The target is a DUF4406 domain-containing protein.

Target sequence: MKKIYISGKITGVPIEQARAKFAEAERILMCSGMDPVNPMKNGLPETASWKEHMVEDIEMLLDCQAILMLSCWRTSKGAKIKKAIAEQMGMEILTFKERNIDQKNSGAIRQS

Starting nanobody, numbered sequentially along the chain: QVQLVESGGGLVQAGGSLRLSCAVSGRTSDIYIVGWFRQAPGKEREFVATIKWSNGRTLYADSVKGRFTISRDTAKNMVFLQMNSLKIEDTALYYCAVLEKRGPGAFTIPESYNYWGQGTQVTVSS

A model of the two together, with the target as the first chain:
């Protein structure tokens, strides 16, 4: 099963909101027959530093074949760094943007 | 199953050093993380240090950073805790514990761990 690292903004987002975004991406990937890797589940305590999180998360990323960039990644230094690593490692870069191309005339932004 | 036996505890003066050992036996192919925890009388069991079995990466409690070093010998299935600059506050029963697989819990929470040793007493005197 293909391992897909989920990358997006965590720092500066209410923790439960971040958990929900990453859990939704996790569910979508599992329904698509993929193996999601969710950094919100990296096992570190909530008091761990940004550096400690980055080290653990990069280790998790390097075990994956692809990275999924959530729409919030552009405002996240950590997500930008992980995208750059994934690019240099030749990983596939994925998004959910295809659903936002549907012809429904809606003002809502969709991540799935 | 996995069995854990701690050793190396004892009585030591403040400022001194001790080296704890944890022998891991049984089904050792499933080791993900080995942790050291400690429990002082009347207190809850608290995280001290962890080491990832595969790559040796470590995590320390703030109270022991710079004084304690966790290490492992994968060939002998041993984990060590080198304790330097010991303080009276380090007095506790020290346990090693094994976490077999990444799960939803934090590495610093005792409830995340599958197997525990019986503990070895460390007593730091003034």
């Amino acid at each position: 099963m293909k391992k897909i690292y989920i990358s997006g903004k965590i720092t500066g987002v209410p923790i439960e909101q971040a958990r929900a975004k990453f859990a939704e991406a996790e569910r979508i990937l599992m329904c698509s027959g993929m193996d999601p890797v969710n950094p919100m589940k990296n096992g570190l305590p909530e008091t761990a530093s940004w550096k400690e999180h980055m080290v653990e998360d990069i280790e998790m990323l390097l075990d994956c074949q692809a990275i999924l960039m959530l729409s919030c990644w552009r405002t996240s230094k950590g997500a930008k760094i992980k995208k750059a690593i994934a690019e240099q490692m030749g990983m596939e870069i994925l998004t959910f943007k295809e659903r936002n191309i549907d012809q429904k005339n809606s003002g809502a932004i969709r991540q799935s | 199953q996995v069995q854990l036996v701690e050793s190396g505890g004892g009585l030591v003066q403040a400022g001194g050093s001790l080296r704890l050992s944890c022998a891991v036996s049984g089904r050792t192919s499933d080791i993900y993380i080995v942790g050291w925890f400690r429990q002082a009388p009347g207190k809850e069991r608290e995280f001290v240090a962890t080491i990832k079995w595969s790559n040796g990466r470590t995590l320390y409690a703030d109270s022991v950073k710079g004084r304690f070093t966790i290490s492992r010998d994968t060939a002998k299935n041993m984990v060590f805790l080198q304790m330097n600059s010991l303080k009276i506050e380090d007095t506790a029963l020290y346990y090693c514990a094994v976490l077999e697989k990444r799960g939803p819990g934090a590495f610093t929470i005792p409830e995340s761990y599958n197997y525990w040793g019986q503990g070895t007493q460390v007593t730091v005197s003034s």

All structures and binding effects here were computed rather than measured, and may be mistaken.

## Step 1: R57→I/F107→V

In the binder's CDR2, R57 lay against target V55 and formed salt bridges with target E56 and E59. In CDR3, F107 rested on target G43, their backbones hydrogen-bonded. The binder carrying R57→I/F107→V was predicted to underperform the starting design.

It could not be placed reliably on the target, so lost charge pairing is only a plausible explanation. Like every variant that fell short, it was set aside.

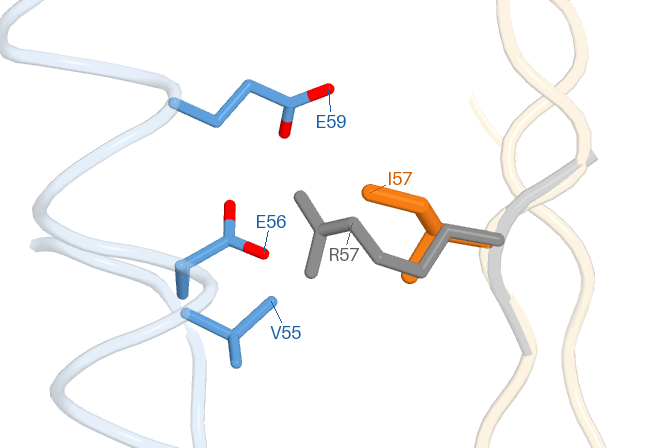
Binder R57→I, overlaid on the earlier pose, with the old side chain gray, the new one orange, and target V55, E56 and E59 blue. The close-ups each come from a single predicted structure, whose polar contacts are dashed; the description keeps to bonds found in a majority of the models.

## Step 2: R57→Y/A106→H

The salt-bridging R57 changed again, now with CDR3 residue A106, which only grazed target G43. The pair seemed to diminish predicted affinity.

Again the modelled placement was too uncertain to give contacts. Tyrosine, like isoleucine, offers no positive charge to the target's glutamates, which may have mattered.

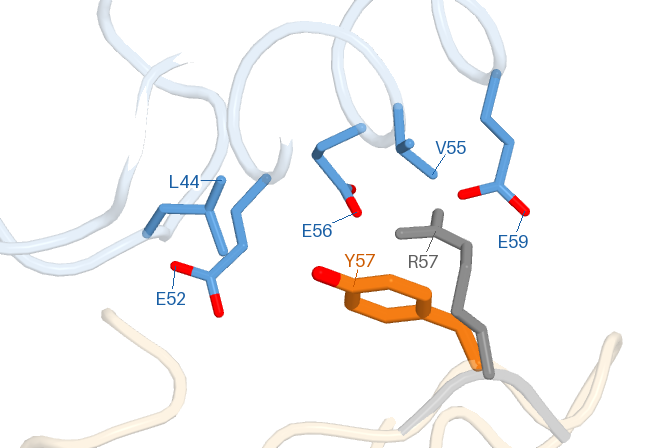
Binder R57→Y, overlaid on the earlier pose, with target L44, E52, V55, E56 and E59.

## Step 3: L59→Y/P104→D

Binder L59, in CDR2, touched target L44, while P104, in CDR3, had no lasting contact. The substitutions rendered the binder stickier in the prediction, and this variant became the running best.

Y59 kept target L44 and also reached P45 and E52, while D104 brushed target K41. The broad ring probably covered more surface, and aspartate suits a nearby lysine, but neither was tested alone.

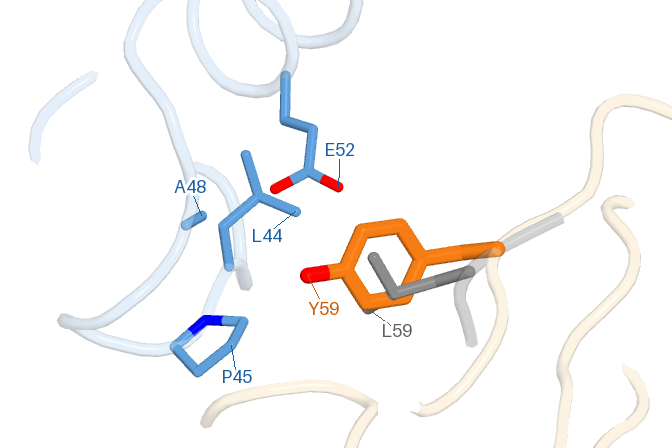
Binder L59→Y with target L44, P45, A48 and E52.

## Step 4: A106→L/S112→N

In CDR3, A106 made only glancing contact with target G43, and S112 had no steady partner. The modelled interaction benefited greatly, and both substitutions were carried forward.

L106 lay across target G43, L44 and P45, while N112 remained uninvolved. Elsewhere, binder Y59 gained target A48, and F107 lost target L44. Leucine burying more of the target's loop is the likeliest explanation, although its effect was not isolated here.

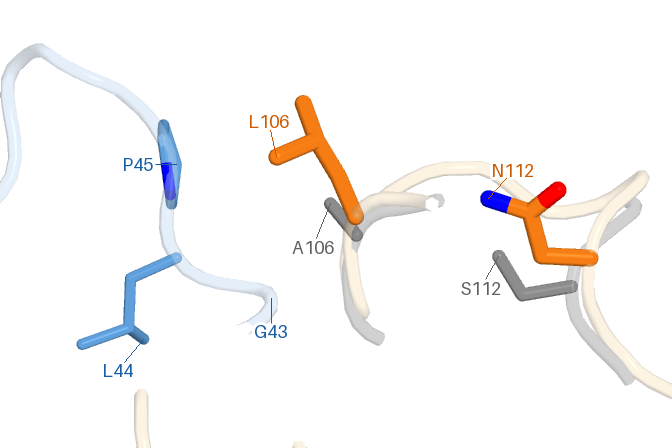
Binder A106→L/S112→N with target G43, L44 and P45.

## Step 5: R57→L/D104→E

In the running best, R57 still met target V55, E56 and E59, and D104 now leaned on target K41 and formed a salt bridge with it. The binder carrying R57→L/D104→E underperformed that design in computed binding.

L57 retained target V55 but lost the salt bridges. E104 kept its pairing with target K41, yet came close to the like-charged target E26. Lost attraction, added repulsion or both could account for the decline.

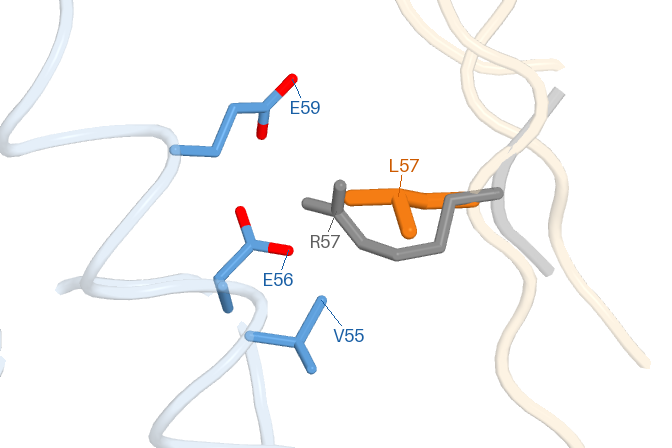
Binder R57→L with target V55, E56 and E59.

## Step 6: R57→G/F107→L

Binder R57 engaged the target helix at V55, E56 and E59, and F107 touched target G43 and E56. R57→G/F107→L appeared to diminish predicted affinity sharply.

G57 had no stable contact. L107 preserved the backbone hydrogen bond and packing with target G43 but no longer reached E56. Both smaller residues probably loosened the hold on the helix.

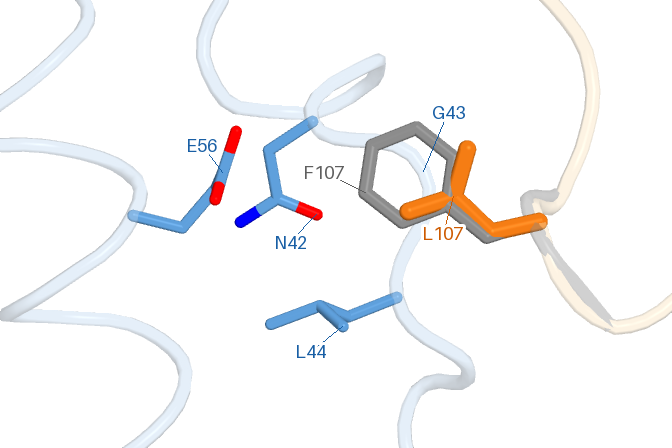
Binder F107→L with target N42, G43, L44 and E56.

## Step 7: Y32→F/N55→I

Y32, in CDR1, skimmed target E56, and N55, in CDR2, hydrogen-bonded to target E59. The changes were computed to make the binder stickier, giving a new running best.

F32 had no persistent contact, and I55 only brushed target E59. These contacts do not explain the gain, though they suggest that the asparagine's hydrogen bond was dispensable.

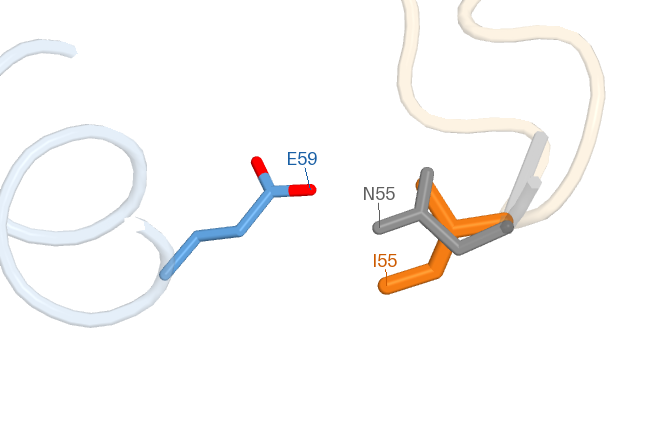
Binder N55→I with target E59.

## Step 8: K52→G/F107→M

Binder K52, in CDR2, formed salt bridges with target E56 and E59 and lay against the latter. F107 now touched target G43, L44 and E56. The predicted interaction suffered heavily.

G52 made no steady contact, and M107 kept target G43 and L44 but lost E56. Binder I55 settled against target E59, apparently too little to offset losing a positive charge and an aromatic ring.

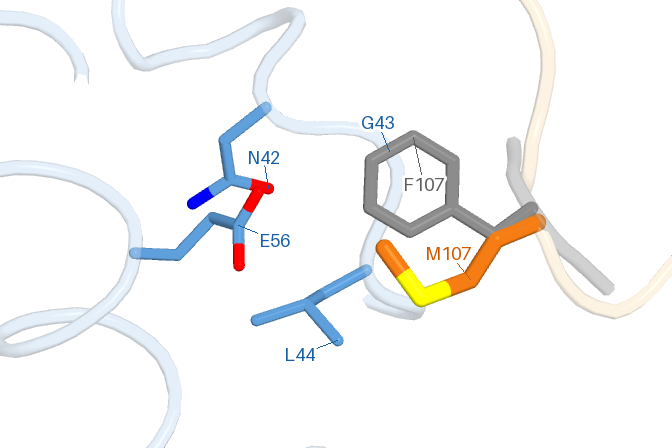
Binder F107→M with target N42, G43, L44 and E56.

## Step 9: G105→L/F107→L

Within CDR3, G105 grazed target G43, while F107 spanned target G43, L44 and E56. With leucine at both positions, the binder fell far short of the running best in modelled binding.

L105 added no contact, and L107 held only target G43. Binder R102 also lost its hydrogen bond to the backbone of target N42, and L106 lost target L44. These knock-on losses suggest that CDR3 had shifted, perhaps for want of glycine's flexibility or the ring's support.

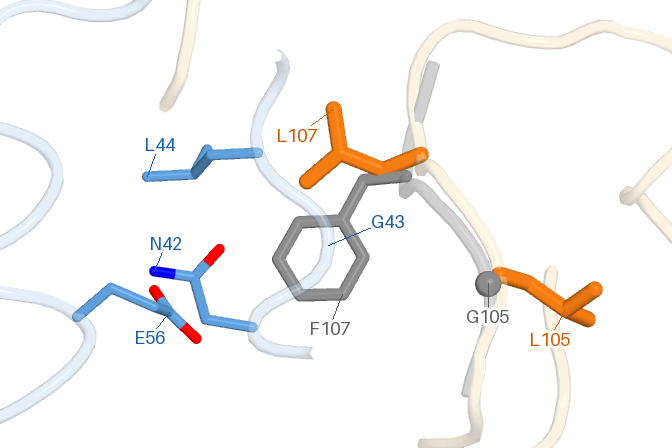
Binder G105→L/F107→L with target N42, G43, L44 and E56.

## Step 10: L106→A/F107→L

Binder L106 and F107 both rested on target G43 and L44, with F107 also reaching E56. Shrinking them seemed to cut computed affinity severely.

A106 scarcely met target G43, and L107 kept only its packing and backbone bond there. Neither covered target L44, supporting the inference that this loop rewards nonpolar side chains with enough reach.

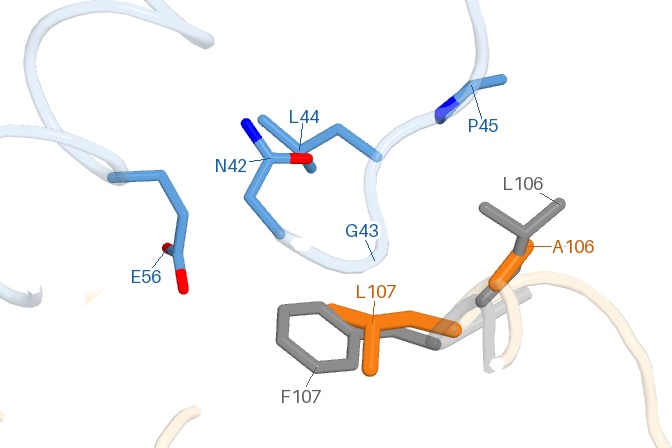
Binder L106→A/F107→L with target N42, G43, L44, P45 and E56.

## Step 11: Y59→H/R102→T

Binder Y59 covered target L44, P45, A48 and E52. R102, in CDR3, hydrogen-bonded to the target's N42 backbone, formed a salt bridge with its E56 and lay against its M60. The substitutions left the binder far less sticky in the prediction.

H59 touched target L44 and hydrogen-bonded to E52, but gave up P45 and A48. T102 had no lasting partner, and binder F107 lost target E56. Threonine, short and neutral, presumably could not link the target's loop and helix as arginine had.

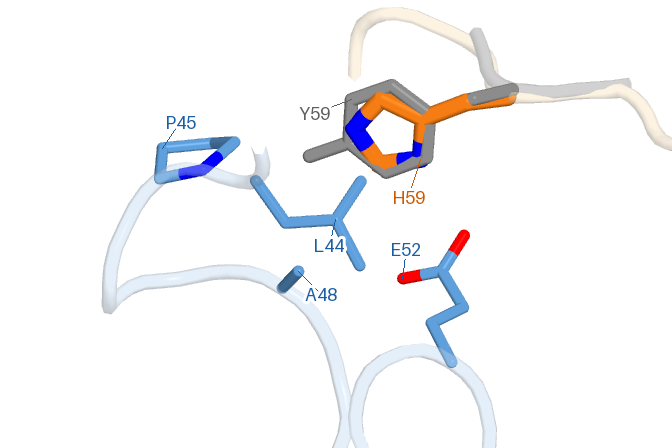
Binder Y59→H with target L44, P45, A48 and E52.

## Step 12: G103→H/F107→Q

CDR3 residue G103 lightly touched target K41, and F107 sat against target G43, L44 and E56. The computed interaction suffered greatly.

H103 stayed at the edge of target K41. Q107 kept the backbone hydrogen bond to target G43 but none of the packing. A backbone bond needs no particular side chain, so phenylalanine's value probably lay in its broad nonpolar face.

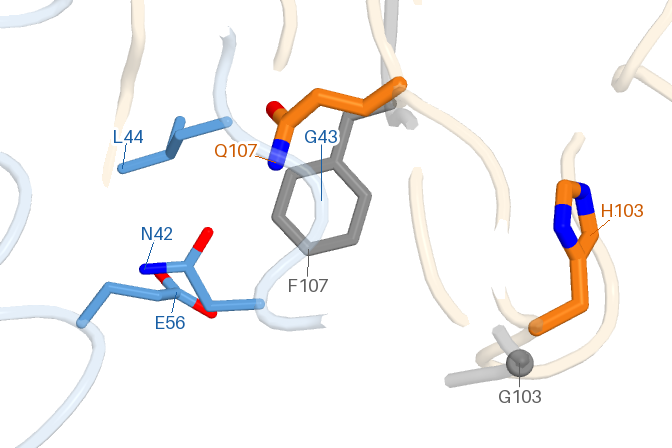
Binder G103→H/F107→Q with target N42, G43, L44 and E56.

## Step 13: Y59→H/D104→N

Binder Y59 lay over target L44, P45, A48 and E52, and D104 paired with target K41. The binder carrying Y59→H/D104→N was expected to underperform the running best by a wide margin.

H59 again kept target L44 and hydrogen-bonded to E52. N104 still touched target K41, but without a salt bridge, since asparagine has nearly aspartate's shape and lacks its charge. The smaller ring and the missing charge may both have contributed.

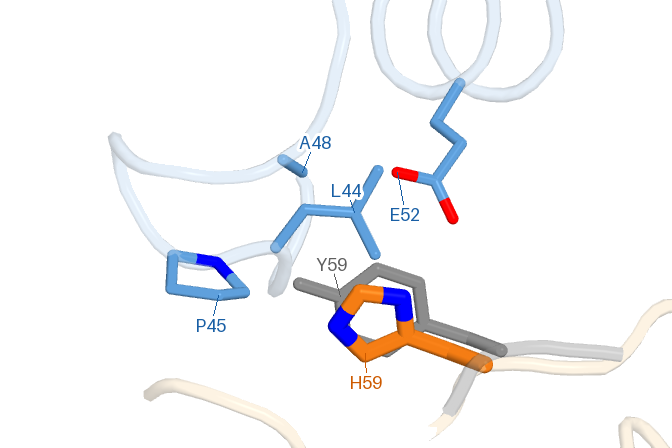
Binder Y59→H beside target L44, P45, A48 and E52.

## Step 14: Y59→W/L106→Y

Both binder residues touched target L44, with Y59 also meeting P45, A48 and E52, and L106 meeting G43. Enlarging them appeared to lower predicted affinity steeply.

W59 retained only target L44, while Y106 touched L44 and P45 but left G43. Tryptophan contacted less of the target than tyrosine had, so fit seems to matter more than bulk here.

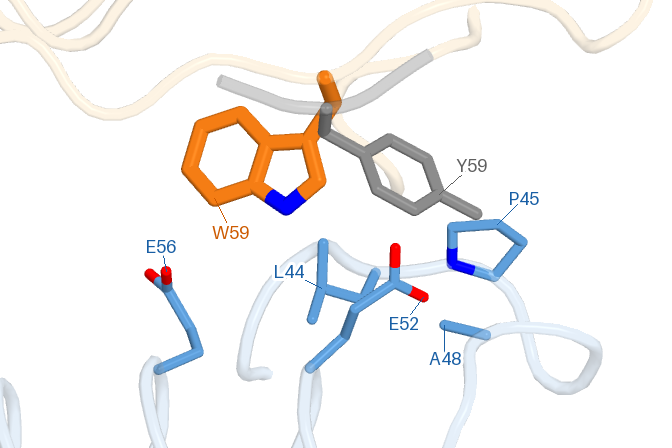
Binder Y59→W with target L44, P45, A48, E52 and E56.

## Step 15: K52→N/R102→T

Binder K52 paired with target E56 and E59, and R102 engaged target N42, E56 and M60. Replacing both made the binder much less sticky, as modelled.

No dependable binding geometry emerged, leaving the new contacts unknown. Removing two positive charges that had faced an acidic helix is a reasonable explanation.

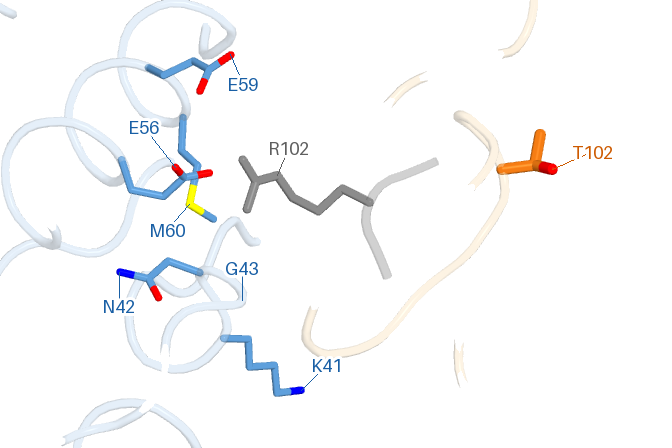
Binder R102→T, overlaid on the earlier pose, with target K41, N42, G43, E56, E59 and M60.

## Step 16: G103→E/F107→Q

Binder G103 just reached target K41, while F107 contacted target G43, L44 and E56. The predicted interaction deteriorated markedly.

E103 found no steady partner despite the nearby lysine, so an opposite charge did not guarantee a salt bridge. Q107 kept its backbone bond and touched target G43 alone. As with leucine and methionine at this position, reduced coverage may have contributed.

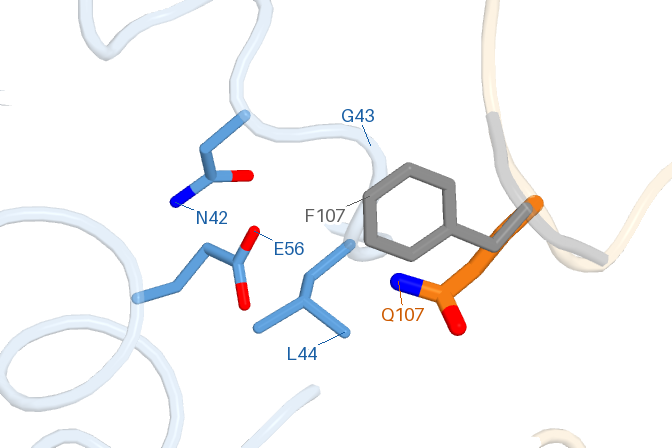
Binder F107→Q with target N42, G43, L44 and E56.

## Step 17: I55→W/Y59→D

In CDR2, I55 skimmed target E59, and Y59 covered target L44, P45, A48 and E52. The binder carrying I55→W/Y59→D lagged far behind the running best in computed binding.

W55 hydrogen-bonded to target E59, but D59 lost the ring's contacts and put a negative charge near target E52. Binder K52 also stopped packing against target E59, and T108 against target P45. Repulsion and lost packing probably outweighed the new bond.

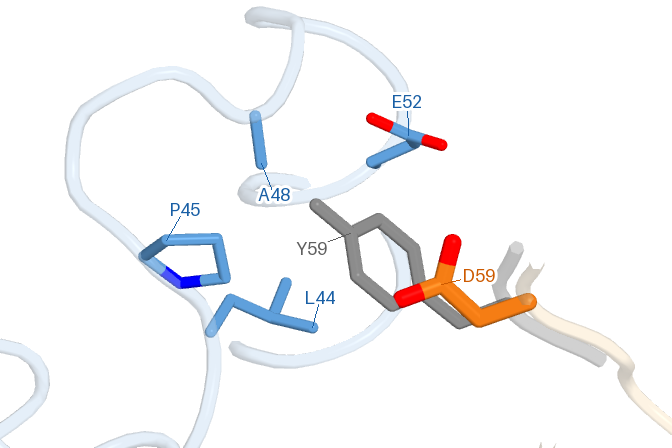
Binder Y59→D with target L44, P45, A48 and E52.

## Step 18: Y59→H/L106→A

Binder Y59 met target L44, P45, A48 and E52, and L106 met target G43 and L44. Y59→H/L106→A seemed to diminish modelled affinity greatly.

H59 merely grazed target E52, and A106 did the same at G43. Both had withdrawn from target L44, which likely weakened the hold on the loop.

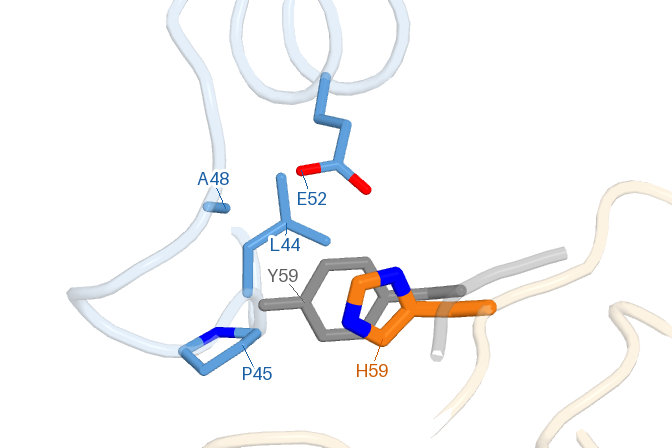
Binder Y59→H near target L44, P45, A48 and E52.

## What the predictions favor

The overall best design came from step 7. It carried Y32→F/N55→I/L59→Y/P104→D/A106→L/S112→N and was predicted to bind far better than the start, with a confidently modelled interface.

Final sequence: QVQLVESGGGLVQAGGSLRLSCAVSGRTSDIFIVGWFRQAPGKEREFVATIKWSIGRTYYADSVKGRFTISRDTAKNMVFLQMNSLKIEDTALYYCAVLEKRGDGLFTIPENYNYWGQGTQVTVSS

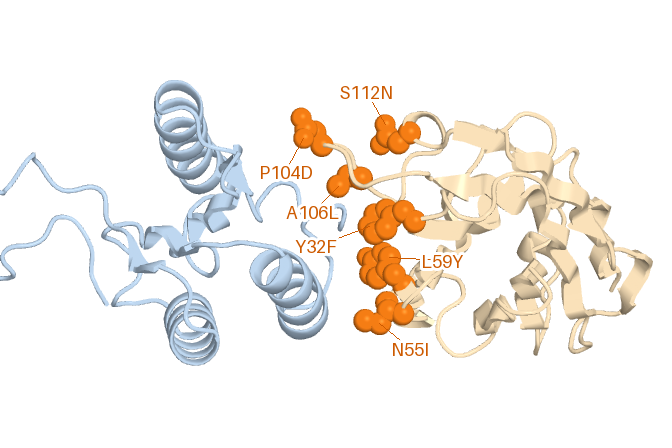
The final complex, with the target pale blue, the binder pale orange and side chains that differ from the start as orange spheres.

Because substitutions came in pairs, preferences at single positions remain inferences. Against the target's acidic helix, the predictions favor long, positively charged side chains: binder K52 and R57 facing target E56 and E59, and binder R102 linking target E56 to N42 and M60. Framework K65 paired with target E52 but was never varied.

Against the target's loop, they favor well-fitted aromatic and nonpolar residues: tyrosine at binder position 59 over target L44, P45 and A48, and leucine at 106 and phenylalanine at 107 over target G43 and L44. Binder T108, also never varied, rested on target P45. A short acid at binder position 104 appears to suit target K41.

The predictions argue against neutralizing binder K52, R57 or R102, shrinking Y59, L106 or F107, enlarging Y59 and L106 together, or bringing an acid close to target E52 or E26.